# Mutations in a minibinder against a methyltransferase domain-containing protein

The target is a methyltransferase domain-containing protein from Cytophagales.

Target sequence: MELSLAIRLIEKGIPPSSDSQTWMDLGAGKGLFTNALASLLPPNSTVYAIDKDPVALRGLTLSNAVITLKKLQKDFVSYDLDAIVANGVLMANALHYVSNKMVFLRQLKKHFSPGSRLIVVEYDTDRANAWVPYPIRYTSLQSLLEQSGFRAVAKMDETPSIFNNNLMYSAVAVYGDDR

Starting binder sequence: MLERVIEAIRRIIERAKAAGLSKEEILRAVEAFLERNAEFLRENFDFEDREEIERFTHDALFS

In silico complex, binder last:
């Protein structure tokens, strides 16, 4: 996947802001979506790149020099996360590693304040495979997030998967009650 | 480490083509290999590595 496609998938979930922001990228890997996220943030924003694999993190760099990158070797599946309050959390190809997603989201919400955003990039399928142990299609994700204290849940974009007949979707949700 | 996985998939495809298997049958053989190694693959490869493996498999079948 090219960086431009990764940007297209997530850009609608990141509203323009003059204020610096703090984002967590859970399962950052080599940083494809970390760089996509960083390209969309205002100057002096911070991105926490979180992955259990220290080799992937060591190689991760941002092309956007005005964004502060902080690398954390943590296993987000086991809720081993620092006490960070974020304007947003990105989970690109990461949520499918979580078996009990409702329990996970309850813990994840500790990093959110009202108006914080969650961005998810996943395969629109129920079929598990070697890469995707706990898939979640968009309609199931929408229901799960609405039950978990998120609102304004929307599918932002779709792209064909290289390998199978499944689409990859991107979704956004906003934390907290709409009052 | 990624190169070894790609080489294993290449060998599966070459043997299956030599045996006269259909593209669908060859894909199932590759999927079976991936499933046998799923824990190793999930622990050692990220999304970009996954895409490279998947692109190689597609190109080897359809080129």
């Amino acid at each position: 996947m090219e960086l431009s496609l990764a940007i297209r998938l997530i850009e609608k979930g990141i509203p323009p802001s003059s204020d610096s922001q703090t984002w967590m990228d859970l399962g950052a890997g080599k940083g494809l979506f970390t760089n996509a996220l960083a390209s969309l943030l205002p100057p002096n924003s911070t991105v926490y790149a979180i992955d259990k694999d220290p080799v992937a993190l060591r190689g991760l760099t941002l092309s956007n020099a005005v964004i502060t990158l902080k690398k954390l070797q943590k296993d987000f599946v086991s809720y081993d996360l620092d006490a960070i309050v974020a304007n947003g959390v990105l989970m690109a190809n990461a949520l499918h590693y979580v078996s009990n997603k409702m329990v996970f989201l309850r813990q994840l919400k500790k990093h959110f304040s009202p108006g914080s955003r969650l961005i998810v990039v996943e395969y629109d399928t129920d079929r598990a495979n070697a890469w995707v142990p706990y898939p979640i299609r968009y309609t199931s994700l929408q229901s799960l997030l609405e039950q978990s204290g998120f609102r304004a849940v929307a599918k932002m974009d779709e792209t064909p998967s290289i390998f199978n007949n499944n689409l990859m979707y991107s979704a956004v949700a906003v934390y907290g009650d709409d009052r | 480490m990624l190169e070894r996985v790609i080489e294993a998939i290449r060998r599966i495809i070459e043997r299956a083509k030599a045996a006269g298997l259909s593209k669908e049958e060859i894909l199932r053989a590759v999927e079976a290999f991936l499933e046998r190694n799923a824990e190793f693959l999930r622990e050692n490869f990220d999304f970009e590595d996954r895409e490279e493996i998947e692109r190689f498999t597609h190109d080897a079948l359809f080129s």

All structures here were predicted, and each reported effect rests on a computed score for the modelled interface, not on a measurement.

1. R50H, in the binder's third helix, was far inferior to the starting design by the score. The arginine had hydrogen-bonded to target Y97 and Y123 and lain against W131, whereas the mutant could not be placed confidently on the target. Histidine is shorter and usually uncharged, and probably could not span the same aromatic residues.

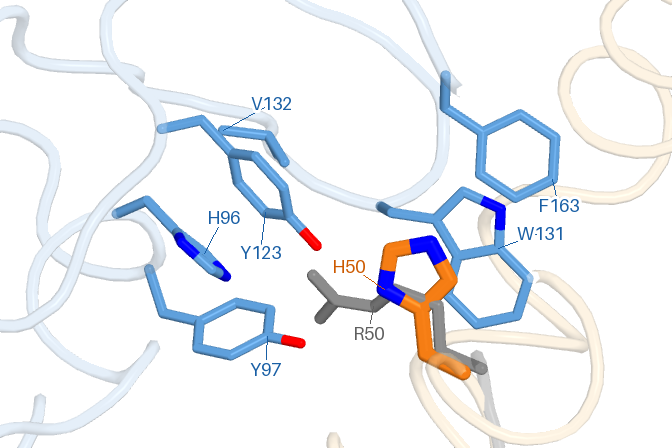
R50H beside target H96, Y97, Y123 and W131, with the old side chain in gray, the new one in orange and target residues in blue. Dashes in these pictures mark polar contacts in a single prediction; only those that persist from model to model count as bonds in the text.

2. E54L, one turn along the same helix, also scored far below the start. The glutamate had rested against target F163, and with leucine there was no reliable pose. Leucine would ordinarily suit an aromatic neighbour, so the contacts did not explain this result.

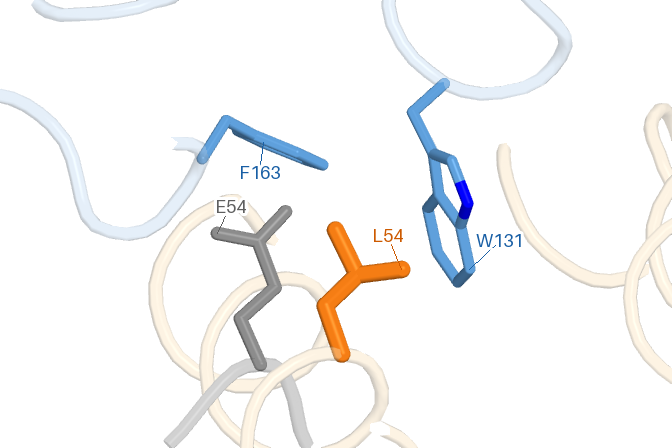
E54L with target W131 and F163.

3. Pairing E43L in helix 2 with E51D in helix 3 gave a greatly inferior score and no dependable model of the complex. Binder E43 had only grazed target K52, while E51 had hydrogen-bonded to the backbone of M1 and touched M1 and I162. Removing a charge near the lysine or shortening the acid could each have mattered, but the two were not separated.

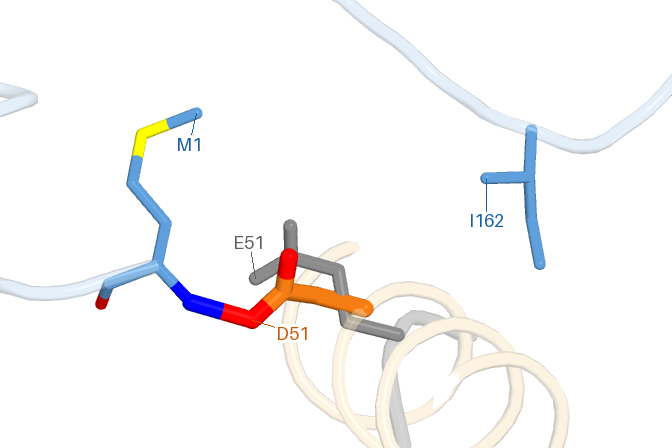
E51D with target M1 and I162.

4. With L41I, in helix 2, the mutant was far inferior by the score. The leucine had sat against target W131, and the isoleucine version found no convincing placement. These side chains are equal in size, but isoleucine branches nearer the backbone, which may fit the tryptophan or the helix less well.

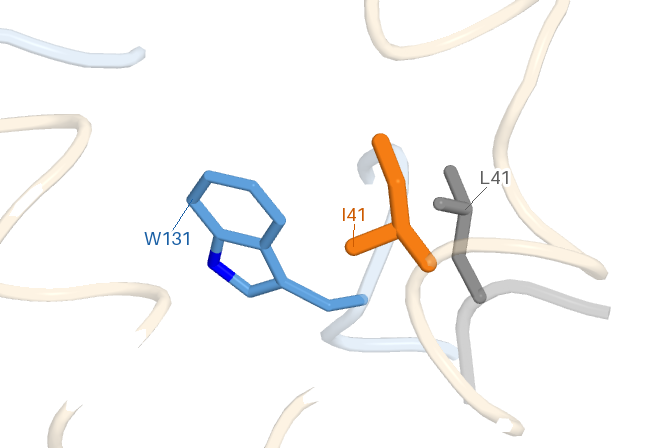
L41I with target W131.

5. F47L, at the beginning of helix 3, brought a large drop in the score. The phenylalanine had nestled among target M1, L32, N93 and M168, and the mutant's position was left uncertain. Leucine kept the hydrophobic character but presumably filled this largely nonpolar site less fully than the ring.

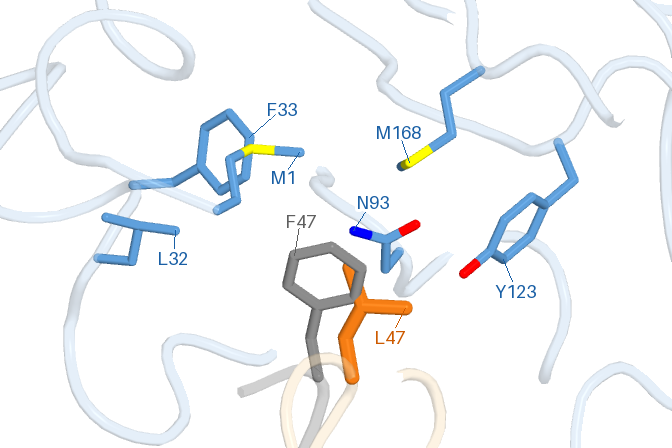
F47L among target M1, L32, N93 and M168.

6. R42M, in helix 2, was much inferior by the score, so the starting sequence remained the working design. The arginine had lain along target Y97 and P133 and hydrogen-bonded to the backbone of N129 and A130. No trustworthy pose emerged with methionine, which can imitate arginine's stem but cannot donate those bonds, a likely reason for the loss.

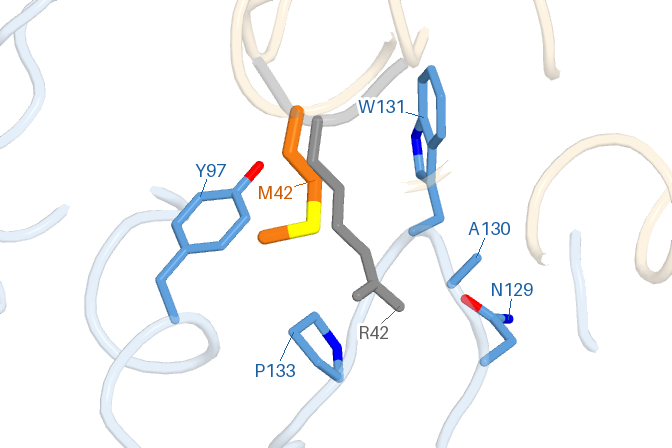
R42M with target Y97, N129, A130 and P133.

7. L34E, earlier in helix 2, was superior by the score and became the working design. The leucine had hardly reached target A130 and W131, but the glutamate hydrogen-bonded to W131, whose ring NH is a natural partner for a carboxylate. Elsewhere, binder R55 came against target F163, and binder R50 lost its bond to Y97. Turning a marginal contact into a specific polar one plausibly accounted for the gain.

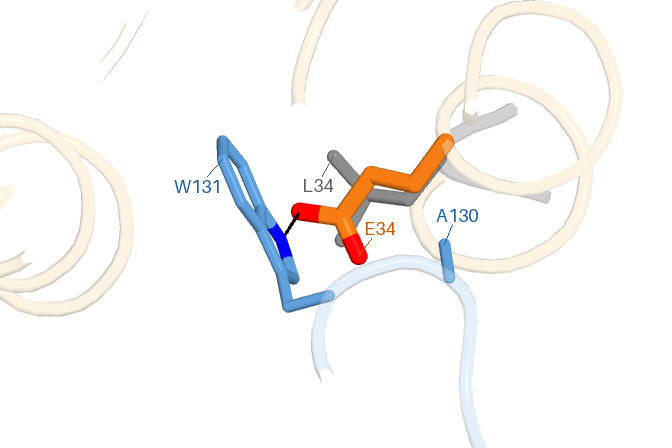
L34E with target A130 and W131.

8. L41I, now in the E34 background, was inferior to the working design by the score. This time the complex held together, with isoleucine touching target W131 as leucine had, and binder E34 and E35 added contacts with W131 and N129, respectively. The contacts alone did not account for the decline, though a less favorable side-chain shape remained possible.

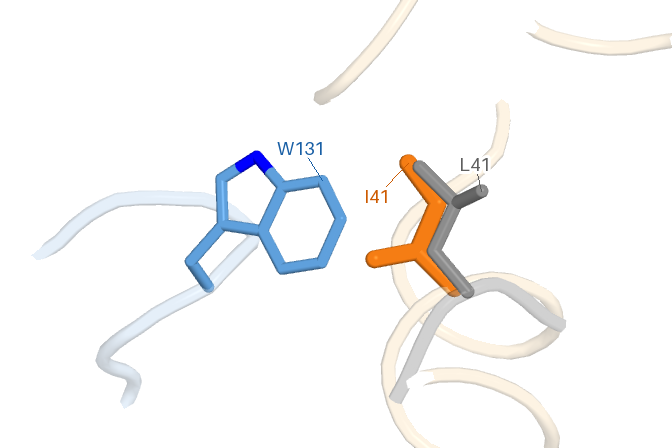
L41I with target W131.

9. The reversion E34L, combined with D49E in helix 3, proved far inferior by the score. Binder E34 had supplied the hydrogen bond to target W131 and D49 a salt bridge to K30, and the double mutant lacked a credible pose. This sequence was simply the starting design plus D49E, and the start had formed a defined interface. That suggested the longer acid contributed to the loss, despite keeping the charge.

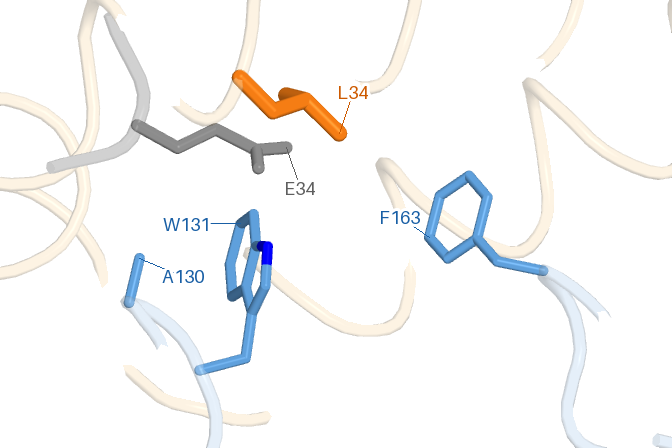
E34L with target A130, W131 and F163.

10. By the score, F47H was greatly inferior to the working design. Histidine stayed against target N93 and made a hydrogen bond to Y123, but gave up the phenylalanine's contacts with M1, L32 and M168. Binder E34 gained packing on W131, while binder R55 left F163. The new bond from a smaller, polar ring apparently did not make up for the lost hydrophobic contact.

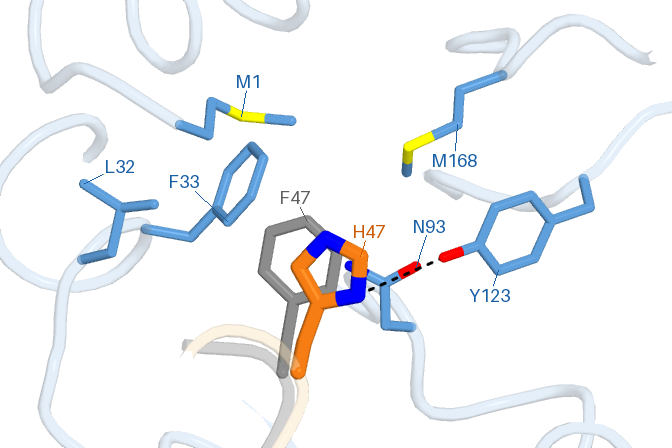
F47H among target M1, L32, N93, Y123 and M168.

11. E48K and E51T, made together in helix 3, lowered the score sharply. Binder E48 had leaned on target L32, and E51 had touched M1 and bonded to its backbone; afterwards the binder had no well-defined position. A new lysine near target K30 might be repelled, and threonine lacks glutamate's reach and charge, but neither mutation could be singled out.

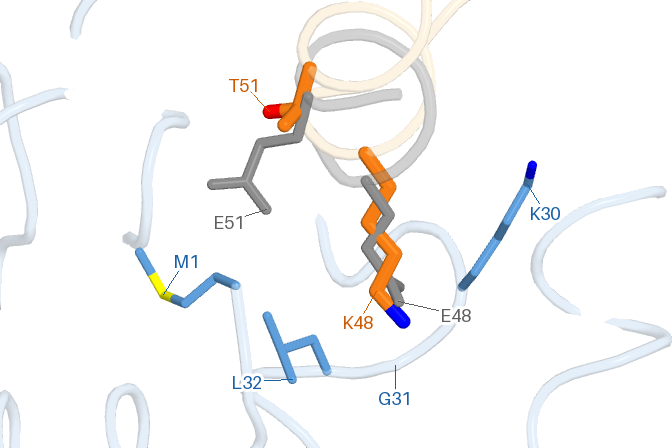
E48K and E51T with target M1, K30, G31 and L32.

12. E54L, made this time with E34 present, was superior by the score and was carried forward. Where glutamate had met only target F163, leucine contacted W131, I162 and F163, a hydrophobic group well suited to it. Binder E34 now packed against W131, and binder R50 gained hydrogen bonds to H96 and Y97. In exchange, binder F45 lost contact with W131, and binder R55 and H58 with F163. This mutant differed from the second only at position 34, so leucine's benefit depended on the background, perhaps because E34 helped settle the binder around W131.

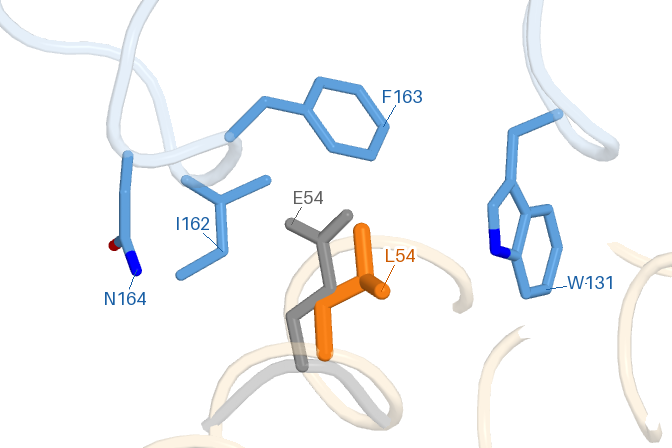
E54L with target W131, I162 and F163.

13. On the E34 and L54 working design, L41I was far inferior by the score. Isoleucine still touched target W131, but binder R50 lost its bonds to H96 and Y97, and binder D46 lost its packing against K30. New contacts from binder F45 to W131, E48 to the G31 backbone and R50 to Y123 evidently did not compensate. A small change of shape beside the tryptophan seemed to have disturbed polar contacts some distance away.

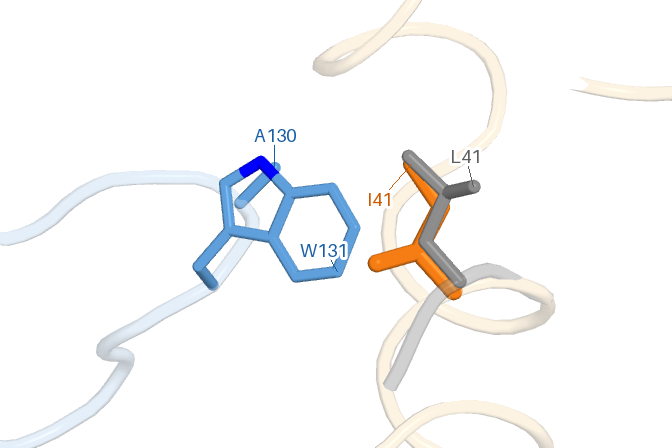
L41I with target A130 and W131.

14. E51R, in helix 3, left the score far below that of the working design. The glutamate had hydrogen-bonded to the backbone of target M1, and the arginine mutant gave no reliable pose. Arginine reverses the charge and cannot accept a hydrogen bond, which may explain the loss. This was consistent with the earlier D51 and T51 mutants, although both of those carried a second mutation.

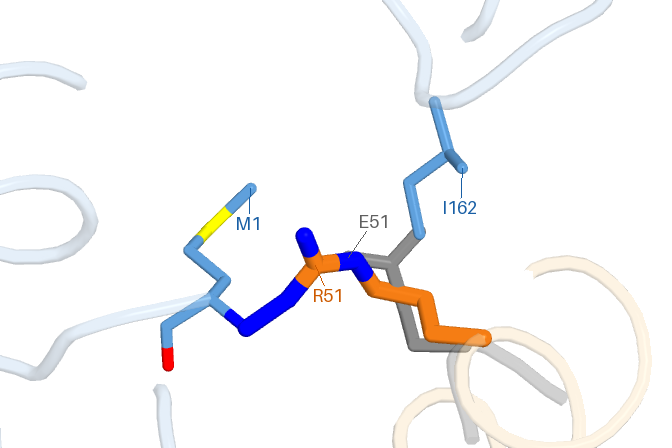
E51R with target M1 and I162.

15. H58K with F62Y, both toward the end of helix 3, gave a superior score, and the pair joined the working design. The histidine had only brushed target N164, whereas the longer, flexible lysine hydrogen-bonded to it. Neither phenylalanine nor tyrosine at binder position 62 made a consistent contact with the target. The lysine's bond was the more visible explanation, but without single mutants the gain belonged to the pair.

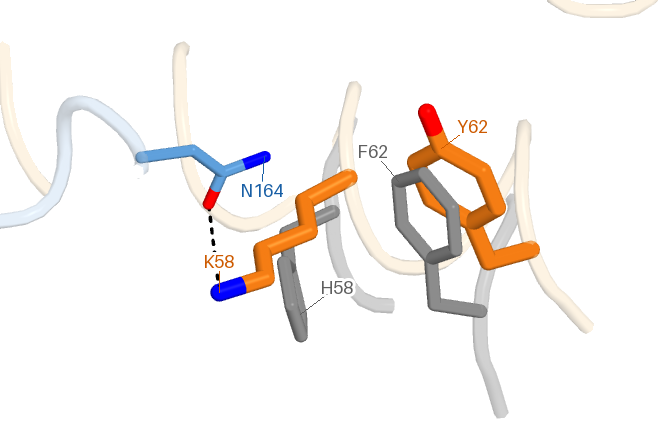
H58K and F62Y, with target N164.

16. F47L, repeated on this working design, was much inferior by the score and was not kept. The phenylalanine had by now contacted target F33 as well as M1, L32, N93 and M168, and leucine again left the complex without a dependable pose. The gains elsewhere had apparently not relieved the need for a large nonpolar ring here.

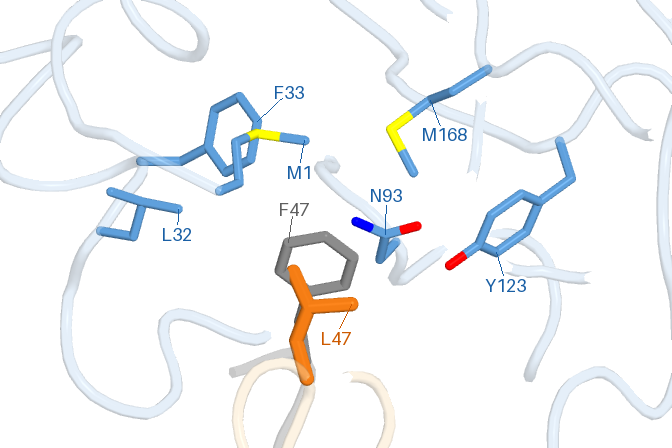
F47L among target M1, L32, F33, N93 and M168.

The best design overall was mutant 15, carrying L34E, E54L, H58K and F62Y. It was far superior to the start by the score, and its interface was predicted with confidence.

Final binder sequence: MLERVIEAIRRIIERAKAAGLSKEEILRAVEAFEERNAEFLRENFDFEDREEILRFTKDALYS

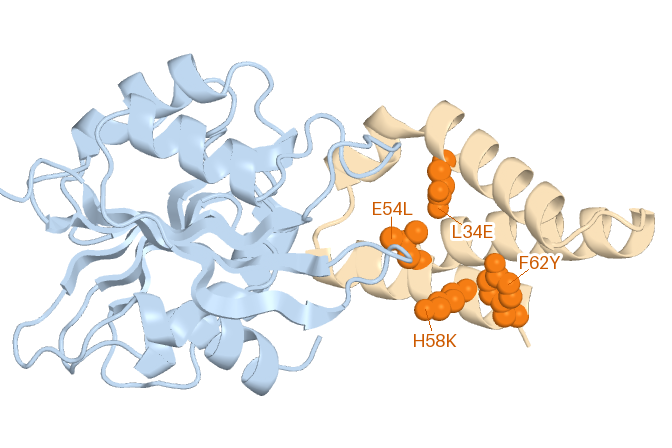
The final complex, with the target in pale blue, the binder in pale orange and the side chains that differ from the start as orange spheres.

For this target, the predictions favored a binder that covered two hydrophobic sites. One, formed by target M1, L32, F33, N93 and M168, was best served by phenylalanine at binder position 47. The other centred on target W131, surrounded by binder E34, L41, R50, I53 and L54. There the models preferred a hydrogen-bonding glutamate at 34, leucine at 41 and, once E34 was present, leucine at 54 extending to target I162 and F163.

Around these sites, the predictions favored long polar side chains on the binder: R42 reaching the backbone of target A130, and R50 reaching H96, Y97 and Y123. Binder D46 and D49 paired with target K30, E43 with K52, and K58, introduced together with Y62, bonded to N164. Glutamate was also preferred at binder position 51, although in the final model it only rested against I162.

The changes to avoid, by these predictions, were a smaller or polar residue at 47, isoleucine at 41, methionine at 42, histidine at 50, arginine at 51 and probably glutamate at 49. Even conservative swaps could be costly, and position 54 showed that a mutation rejected in one background could be favored in another.